The target was a PqqD family protein from Sporolactobacillus, possibly a single domain of it. Its binding site spanned helices, strands and a connecting loop, and combined hydrophobic side chains with charged ones. The binder was a nanobody (VHH) of 122 residues.

Target sequence: METYYIRKKDRDTVEVEDEDSLMIIDTDVSTVTRLNGTGSQCWALLKERQSSESLARSLLTEQKQVTGDNELSRLSSDIQIFLDEMVHCGLIENEG

Starting nanobody: QVQLQESGGGSVQAGGSLTLSCAASGYFFYPIVTGWFRQAPGKENEGVAAINTVKDTTTYADSVKGRFTISRDNAKDTVYLRMNSLKPEDTAIYYCASSIREGVSFDSFRYWGQGTQVTVSS

The predicted pose of the binder on its target:
């Protein structure tokens, strides 16, 4: 079974974008999270339910990169670390 | 996650200078705080200097104030430690570390480099 994640809908956040980064400012707890382009793409996709694998597949398709099963598995593992950290930041939630 | 690579270590005589570099590459996050820690043989890890890369605020250990300067590249996740007036007591493995949160305690730093040796001889 895959674990799914989605943006928390009850958070007041402000996004500040430039060409190579996104800052998410959580105004409820006055914290800053700074994402690179890949993190920003994941954040955008997390408006909908996502798993580590679904994010990995979406990122590879969007970037038009050809990868083997090993690269997909590595990216999925790295995305899982990202998702865990975003849950810890209080920006996304686990939907079981 | 963030990957860190130190460079610039080496051997110098007491009174000399070295500049260490920490190049960060992020898969998803840019760090908020980057700092330097050091470990001499038989000693515990010691925080040396840290910089908040959003606010450009710095902190230093008392043992290095006035001799070491932490700075960053304007548009990059590269952080520098300029070490002047080096002493034999500064001999250690220097580690770059970063956090995606504000905080300068050892426990706040989740991402670590492999370390670079600095040796200061009399």
């Amino acid at each position: 079974m895959e674990t799914y994640y989605i943006r928390k809908k009850d958070r007041d956040t402000v996004e500040v974008e430039d060409e190579d980064s996104l800052m998410i400012i959580d105004t409820d707890v006055s914290t800053v999270t700074r994402l690179n382009g890949t993190g920003s793409q994941c954040w955008a996709l997390l408006k909908e339910r996502q798993s580590s694998e679904s994010l990995a597949r979406s990122l590879l398709t969007e970037q038009k990169q050809v990868t083997g099963d090993n690269e997909l598995s590595r990216l999925s593992s790295d995305i899982q670390i990202f998702l865990d950290e975003m849950v810890h930041c209080g920006l996304i939630e686990n939907e079981g | 996650q963030v990957q860190l690579q130190e460079s610039g270590g080496g051997s110098v005589q007491a009174g000399g200078s070295l500049t260490l570099s920490c190049a960060a590459s992020g898969y998803f996050f840019y760090p908020i705080v980057t700092g330097w820690f050091r470990q001499a043989p038989g000693k515990e890890n010691e925080g040396v200097a840290a910089i908040n890369t959003v606010k450009d605020t710095t902190t230093y250990a008392d043992s290095v104030k006035g001799r070491f300067t932490i700075s960053r590249d304007n548009a990059k996740d590269t952080v520098y430690l300029r070490m002047n007036s080096l002493k034999p007591e500064d001999t250690a493995i220097y580690y770059c570390a970063s956090s995606i949160r504000e905080g300068v305690s050892f426990d706040s730093f989740r991402y670590w480099g492999q370390g670079t040796q600095v040796t200061v001889s009399s």

Structures and outcomes alike were computed rather than measured, each effect coming from a comparison of how predicted interfaces ranked. Numbering runs sequentially along each chain, not by an antibody scheme. Each design was made from the best one so far, called the reference.

At the start, CDR1 ran along target Arg34 to Asn36, making backbone hydrogen bonds. Binder Phe28 sat among target Thr38, Gly39, Cys42, Asp78, Ile79 and Phe82, while binder Phe29 lay against target Thr33, Leu35, Phe82, Glu85 and Met86. From CDR3, Arg101 and Arg110 formed salt bridges with target Glu85.

The first design replaced Tyr27 with Asp, Phe28 with Ser and Tyr30 with Gly in CDR1, and Val54 with Arg in CDR2. It ranked far worse, with no reliable placement on the target. Val54 had made no steady contact, so the likelier cause was stripping away rings that had rested on target Arg34, Asp78 and Phe82.

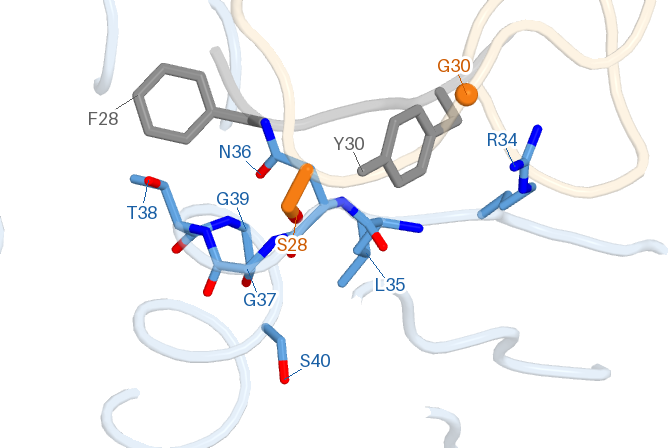
Phe28 to Ser and Tyr30 to Gly, laid onto the reference pose, with old side chains in gray, new ones in orange and target Arg34 to Ser40 in blue. In every panel, a dashed line is a polar contact in that particular model; the discussion ignores those that don't recur across predictions.

With Phe28 to Lys, Tyr30 to Lys, Ile32 to Val and Arg101 to Phe, predicted affinity fell sharply. No dependable complex emerged. Burying a lysine charge in the largely nonpolar pocket around binder Phe28 would probably be costly, and phenylalanine at 101 could not keep the salt bridge to target Glu85.

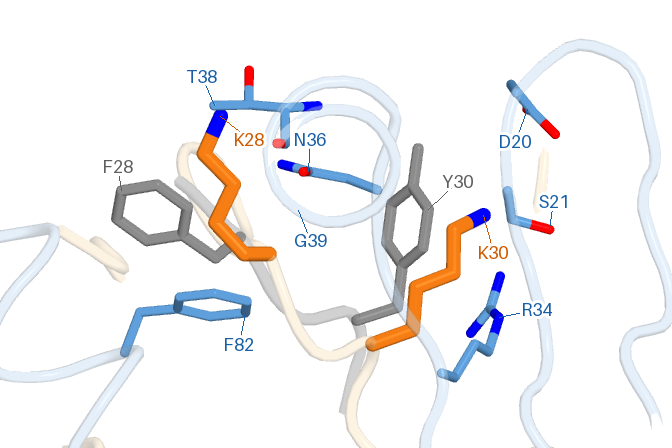
Phe28 to Lys and Tyr30 to Lys, overlaid on the reference pose near target Asp20, Arg34 and Phe82.

Combining Tyr27 to Glu, Phe28 to Val, Phe29 to Leu and Arg101 to Lys made predicted binding much weaker and left the nanobody's position uncertain. Valine and leucine are hydrophobic but smaller than phenylalanine, and may have underfilled the space around target Phe82.

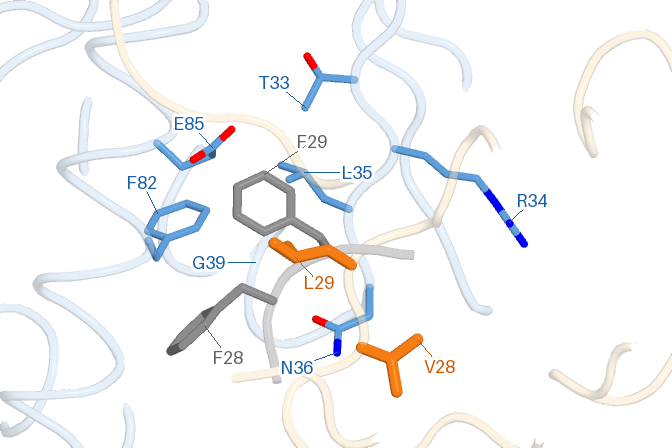
Phe28 to Val and Phe29 to Leu, superimposed on the reference pose beside target Leu35, Phe82 and Glu85.

Tyr30 to Phe, together with Ile100 to Pro, Gly103 to Arg and Val104 to Ser in CDR3, gave a predicted loss. Binder Phe30 kept the old packing but, lacking a hydroxyl, lost the hydrogen bond to the backbone of target Asp20. Pro100 still touched target Glu85, Arg103 reached target Val29 and Thr31, and Ser104 made no steady contact. These contacts did not clearly explain the loss.

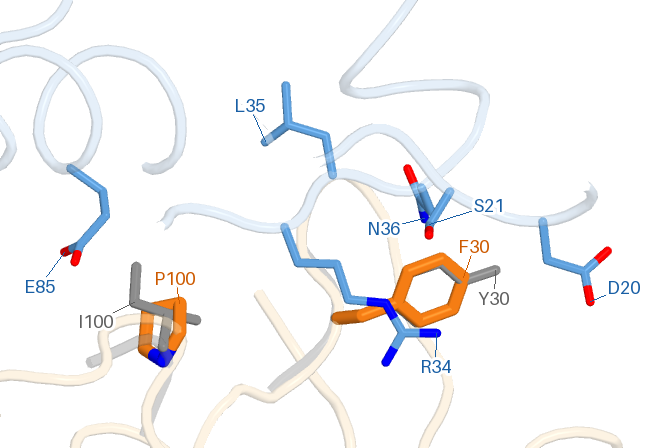
Tyr30 to Phe and Ile100 to Pro, with target Asp20, Arg34 and Glu85.

Phe29 to Tyr, with Val54 to Asn, Asp56 to Gly and Thr57 to Ser in CDR2, was predicted to diminish binding greatly. The complex could not be modelled with confidence. The CDR2 positions had lacked steady contacts, so suspicion fell on the new hydroxyl near target Leu35, Phe82 and Met86, although it was not tested alone.

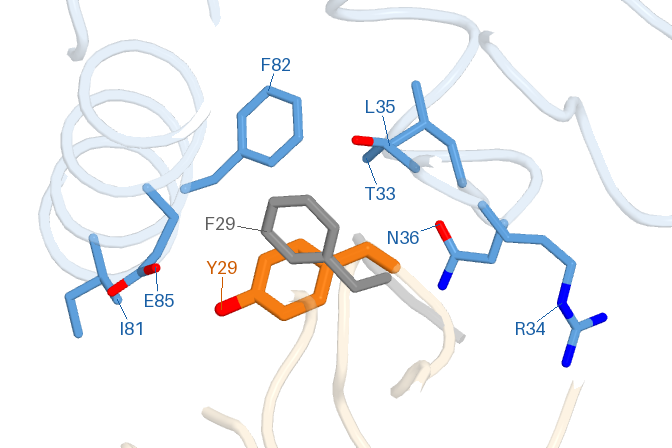
Phe29 to Tyr among target Thr33, Leu35, Phe82 and Glu85.

The single replacement Phe28 to Arg brought a large predicted loss. It was enough by itself to leave the nanobody without a reliable placement. The pocket lined by target Cys42, Ile79 and Phe82 probably suited a flat, nonpolar ring much better than a long, charged chain.

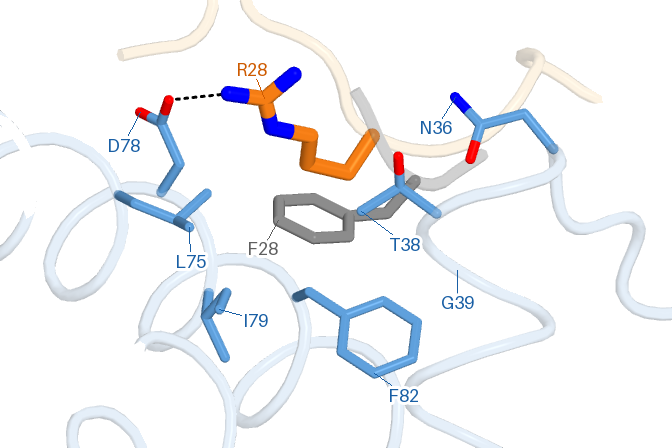
Phe28 to Arg beside target Thr38, Asp78, Ile79 and Phe82.

A design carrying Phe28 to Tyr, Tyr30 to Asn, Val54 to Asp and Arg101 to Ser ranked far worse and gave no trustworthy complex. It added a hydroxyl to the pocket ring, removed the ring lying on target Arg34 and took away a charged partner of target Glu85. Any of these could have contributed.

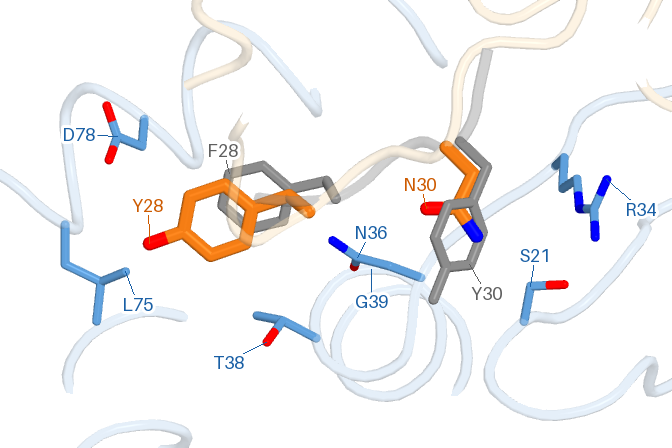
Phe28 to Tyr and Tyr30 to Asn, with target Arg34, Asn36 and Asp78.

When Phe28 to Trp was tried alone, predicted affinity fell. Tryptophan kept the backbone hydrogen bond to target Asn36 and most of the pocket contacts, reaching target Leu75 but leaving Gly39. Binder Tyr27 also lost its packing against target Asp78. The pocket apparently accepted a larger aromatic group more readily than arginine, but at some cost in fit.

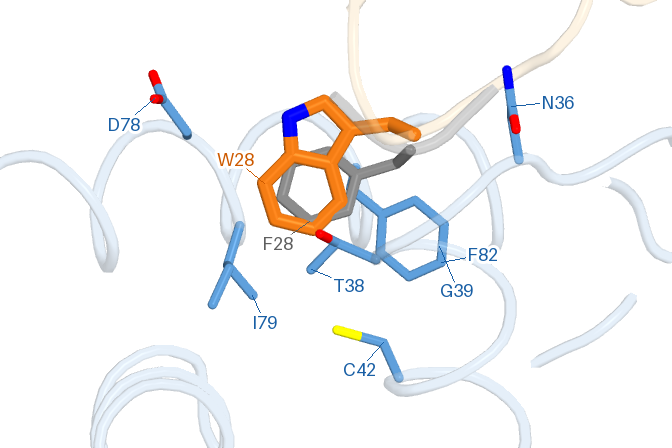
Phe28 to Trp among target Gly39, Cys42, Ile79 and Phe82.

For Tyr27 to Glu, Phe28 to Leu and Arg101 to Tyr, predicted binding was far weaker, and no convincing arrangement appeared. Glutamate may have been repelled by target Asp78, leucine may have filled the pocket poorly, and tyrosine offered no charge to target Glu85.

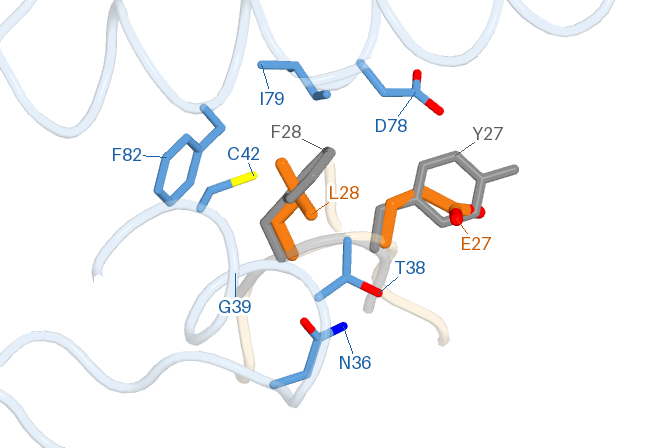
Phe28 to Leu and Tyr27 to Glu near target Cys42, Asp78 and Phe82.

Tyr30 to Met, on its own, was predicted to boost binding, and this design became the reference. Methionine kept the backbone hydrogen bond with target Arg34 and lay against Arg34 and Asn36, giving up target Asp20, Ser21 and Leu35. Binder Ile32 gained contact with target Val32. Neither the ring nor its hydroxyl was therefore required, and a flexible chain perhaps let CDR1 settle better along the strand.

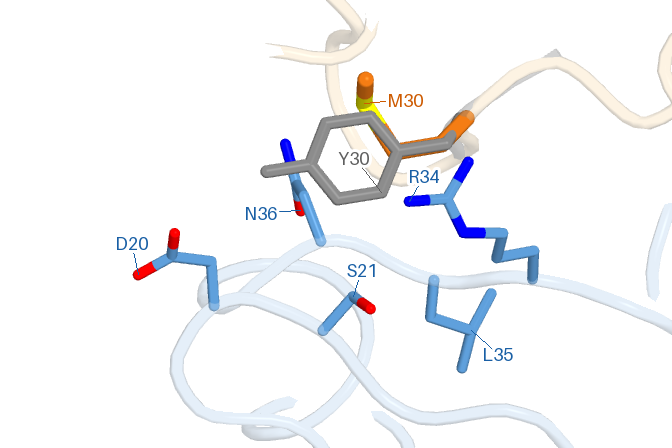
Tyr30 to Met beside target Asp20, Ser21, Arg34 and Asn36.

With Tyr27 to Gln, Asp56 to Gly and Gly103 to Thr, predicted affinity rose, and all three were carried forward. In the reference, Tyr27 had only rested against target Asp78. Glutamine kept that contact, hydrogen-bonded to Asp78 and regained a backbone hydrogen bond to target Asn36. An amide is a good donor to a carboxylate, and positions 56 and 103 made no steady contact, so Gln27 was the likeliest contributor, though it was not isolated.

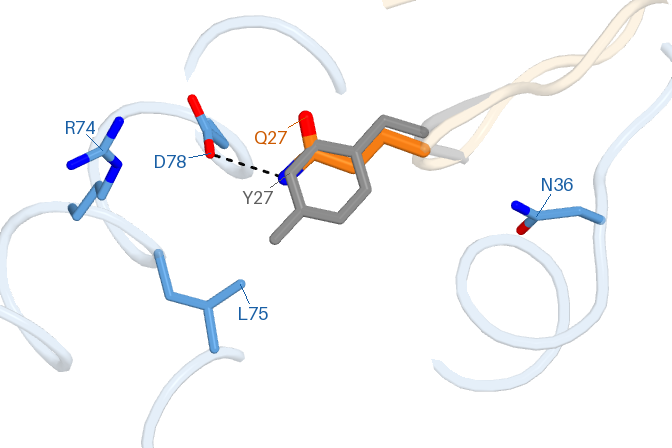
Tyr27 to Gln with target Asn36, Arg74, Leu75 and Asp78.

Ile32 to Val, Val33 to Ile and Thr34 to Met in CDR1, plus Ser108 to Gly in CDR3, ranked better and entered the reference. The shorter binder Val32 still touched target Arg34 but no longer target Val32, and binder Arg101 lost a hydrogen bond to target His88. The other replaced positions had no steady contact, so the interface did not explain the gain.

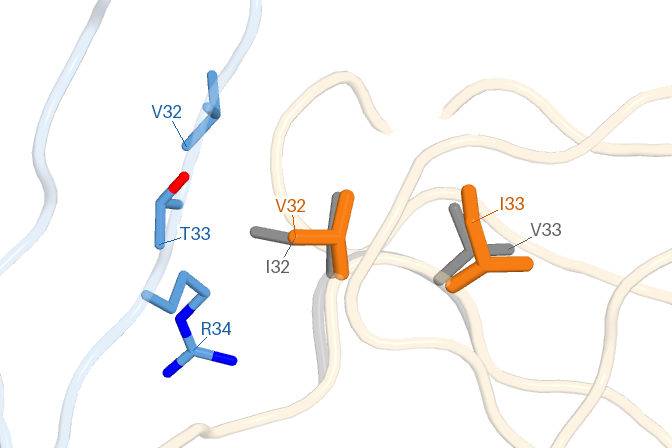
Ile32 to Val and Val33 to Ile near target Val32, Thr33 and Arg34.

After Phe28 to Pro, Val32 to Tyr and Arg110 to Asn, predicted affinity fell steeply, and the binding arrangement was unresolved. Proline lacks both an aromatic ring and a backbone NH, so it may have compromised the pocket packing and the pairing with target Asn36 together. Asn110 also could not form a salt bridge with target Glu85.

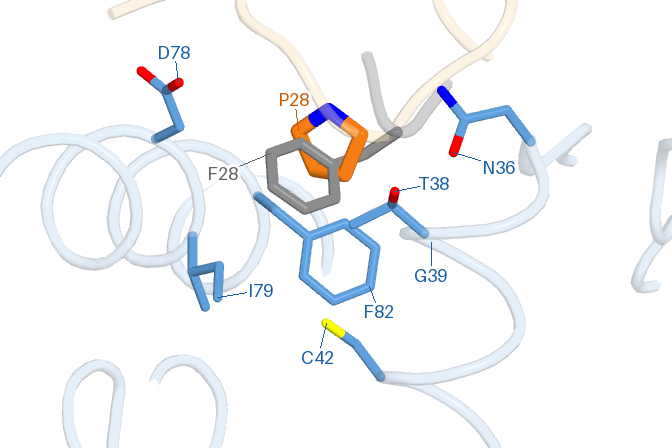
Phe28 to Pro among target Asn36, Cys42, Ile79 and Phe82.

Gln27 to Thr, Met30 to Lys and Arg101 to His produced a large predicted loss. Thr27 lost the hydrogen bond to target Asp78, and His101 touched target Cys89 instead of pairing with Glu85. Lys30 gained a salt bridge to target Asp20 but put its charge close to target Arg34, which lost the salt bridge it had made with framework Asp77 in the reference. Poorer charge matching plausibly outweighed the new contacts.

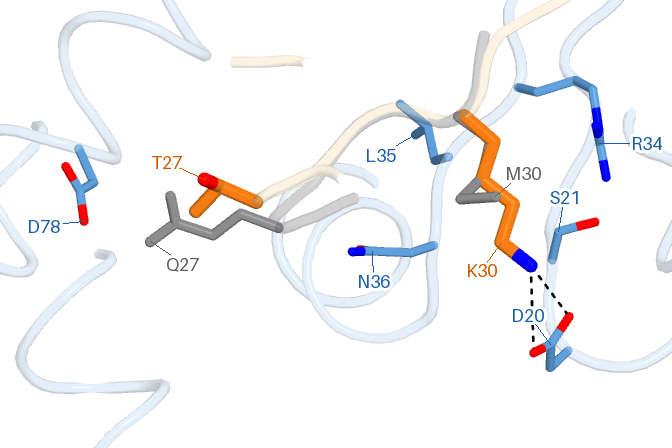
Met30 to Lys and Gln27 to Thr, with target Asp20, Arg34 and Asp78.

The design with Gly26 to Ser, Phe28 to Tyr and Phe29 to Tyr ranked far worse. Ser26 kept its bond to target Asn36, and Tyr29 added hydrogen bonds to the backbone of target Phe82 and Met86. However, Tyr28 lost target Cys42, and binder Gln27 traded target Asn36 and Asp78 for backbone bonds with Thr38 and Gly39. The hydroxyls may have shifted the loop and cost more to bury than the new bonds repaid.

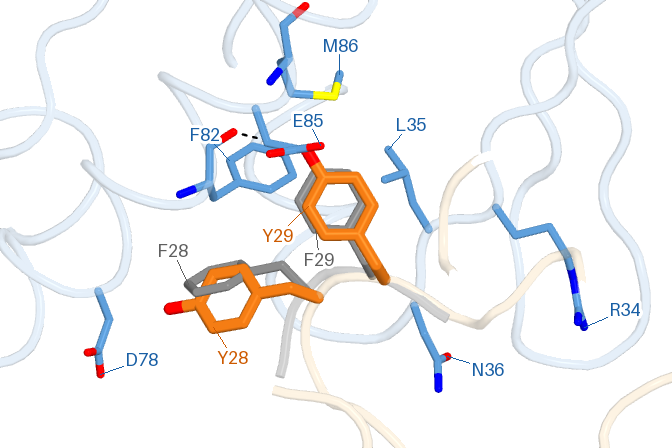
Phe28 to Tyr and Phe29 to Tyr beside target Asn36, Asp78, Phe82 and Met86.

Gly26 to Gln, Phe29 to Leu, Pro31 to Arg and Glu102 to Asp left predicted binding much weaker. Positions 26 and 31 lost their backbone hydrogen bonds to target Asn36 and Arg34, respectively, and Leu29 no longer reached target Thr33 or Met86. Position 102 gave up only a glancing contact with target Ser30, but binder Arg101 lost its salt bridge to target Glu85. The damage was probably shared among these changes.

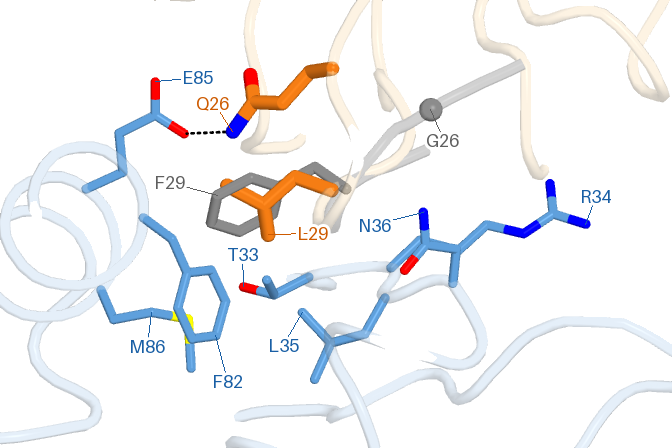
Phe29 to Leu and Gly26 to Gln, with target Thr33, Asn36, Glu85 and Met86.

The best design overall carried Tyr27 to Gln, Tyr30 to Met, Ile32 to Val, Val33 to Ile, Thr34 to Met, Asp56 to Gly, Gly103 to Thr and Ser108 to Gly. It ranked far better than the start, and its interface was predicted with moderate confidence.

Final nanobody: QVQLQESGGGSVQAGGSLTLSCAASGQFFMPVIMGWFRQAPGKENEGVAAINTVKGTTTYADSVKGRFTISRDNAKDTVYLRMNSLKPEDTAIYYCASSIRETVSFDGFRYWGQGTQVTVSS

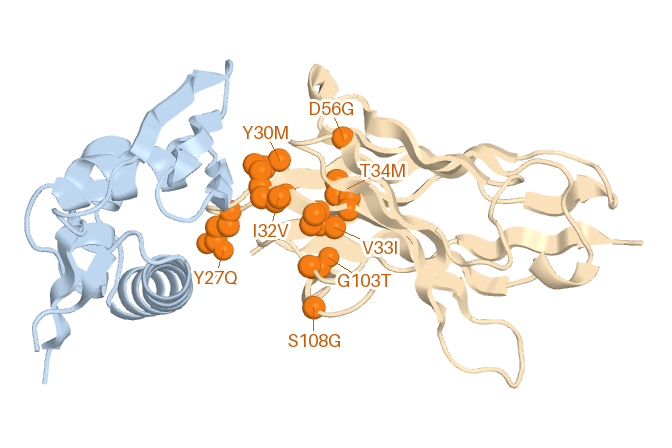
The final complex, with the target in pale blue, the binder in pale orange and side chains that differ from the start as orange spheres.

The predictions favored a binder whose CDR1 carried the interface, its backbone hydrogen-bonded to target Arg34 and Asn36. Phenylalanine was preferred at binder position 28, in the pocket between the helices, and apparently at 29, although that position was only changed in combination. Around these rings, the favored side chains were a neutral hydrogen-bond donor such as glutamine at 27, facing target Asp78, and a flexible, uncharged methionine at 30, lying on target Arg34. The best design also paired binder Arg101 and Arg110 with target Glu85, and binder Asp77 with target Arg34.

The predictions argued against charge or extra bulk at binder position 28. Less directly, through combined replacements, they disfavored smaller or hydroxyl-bearing side chains at 28 and 29, acids at 27, lysine at 30, replacing Gly26 or Pro31, and giving up either arginine facing target Glu85.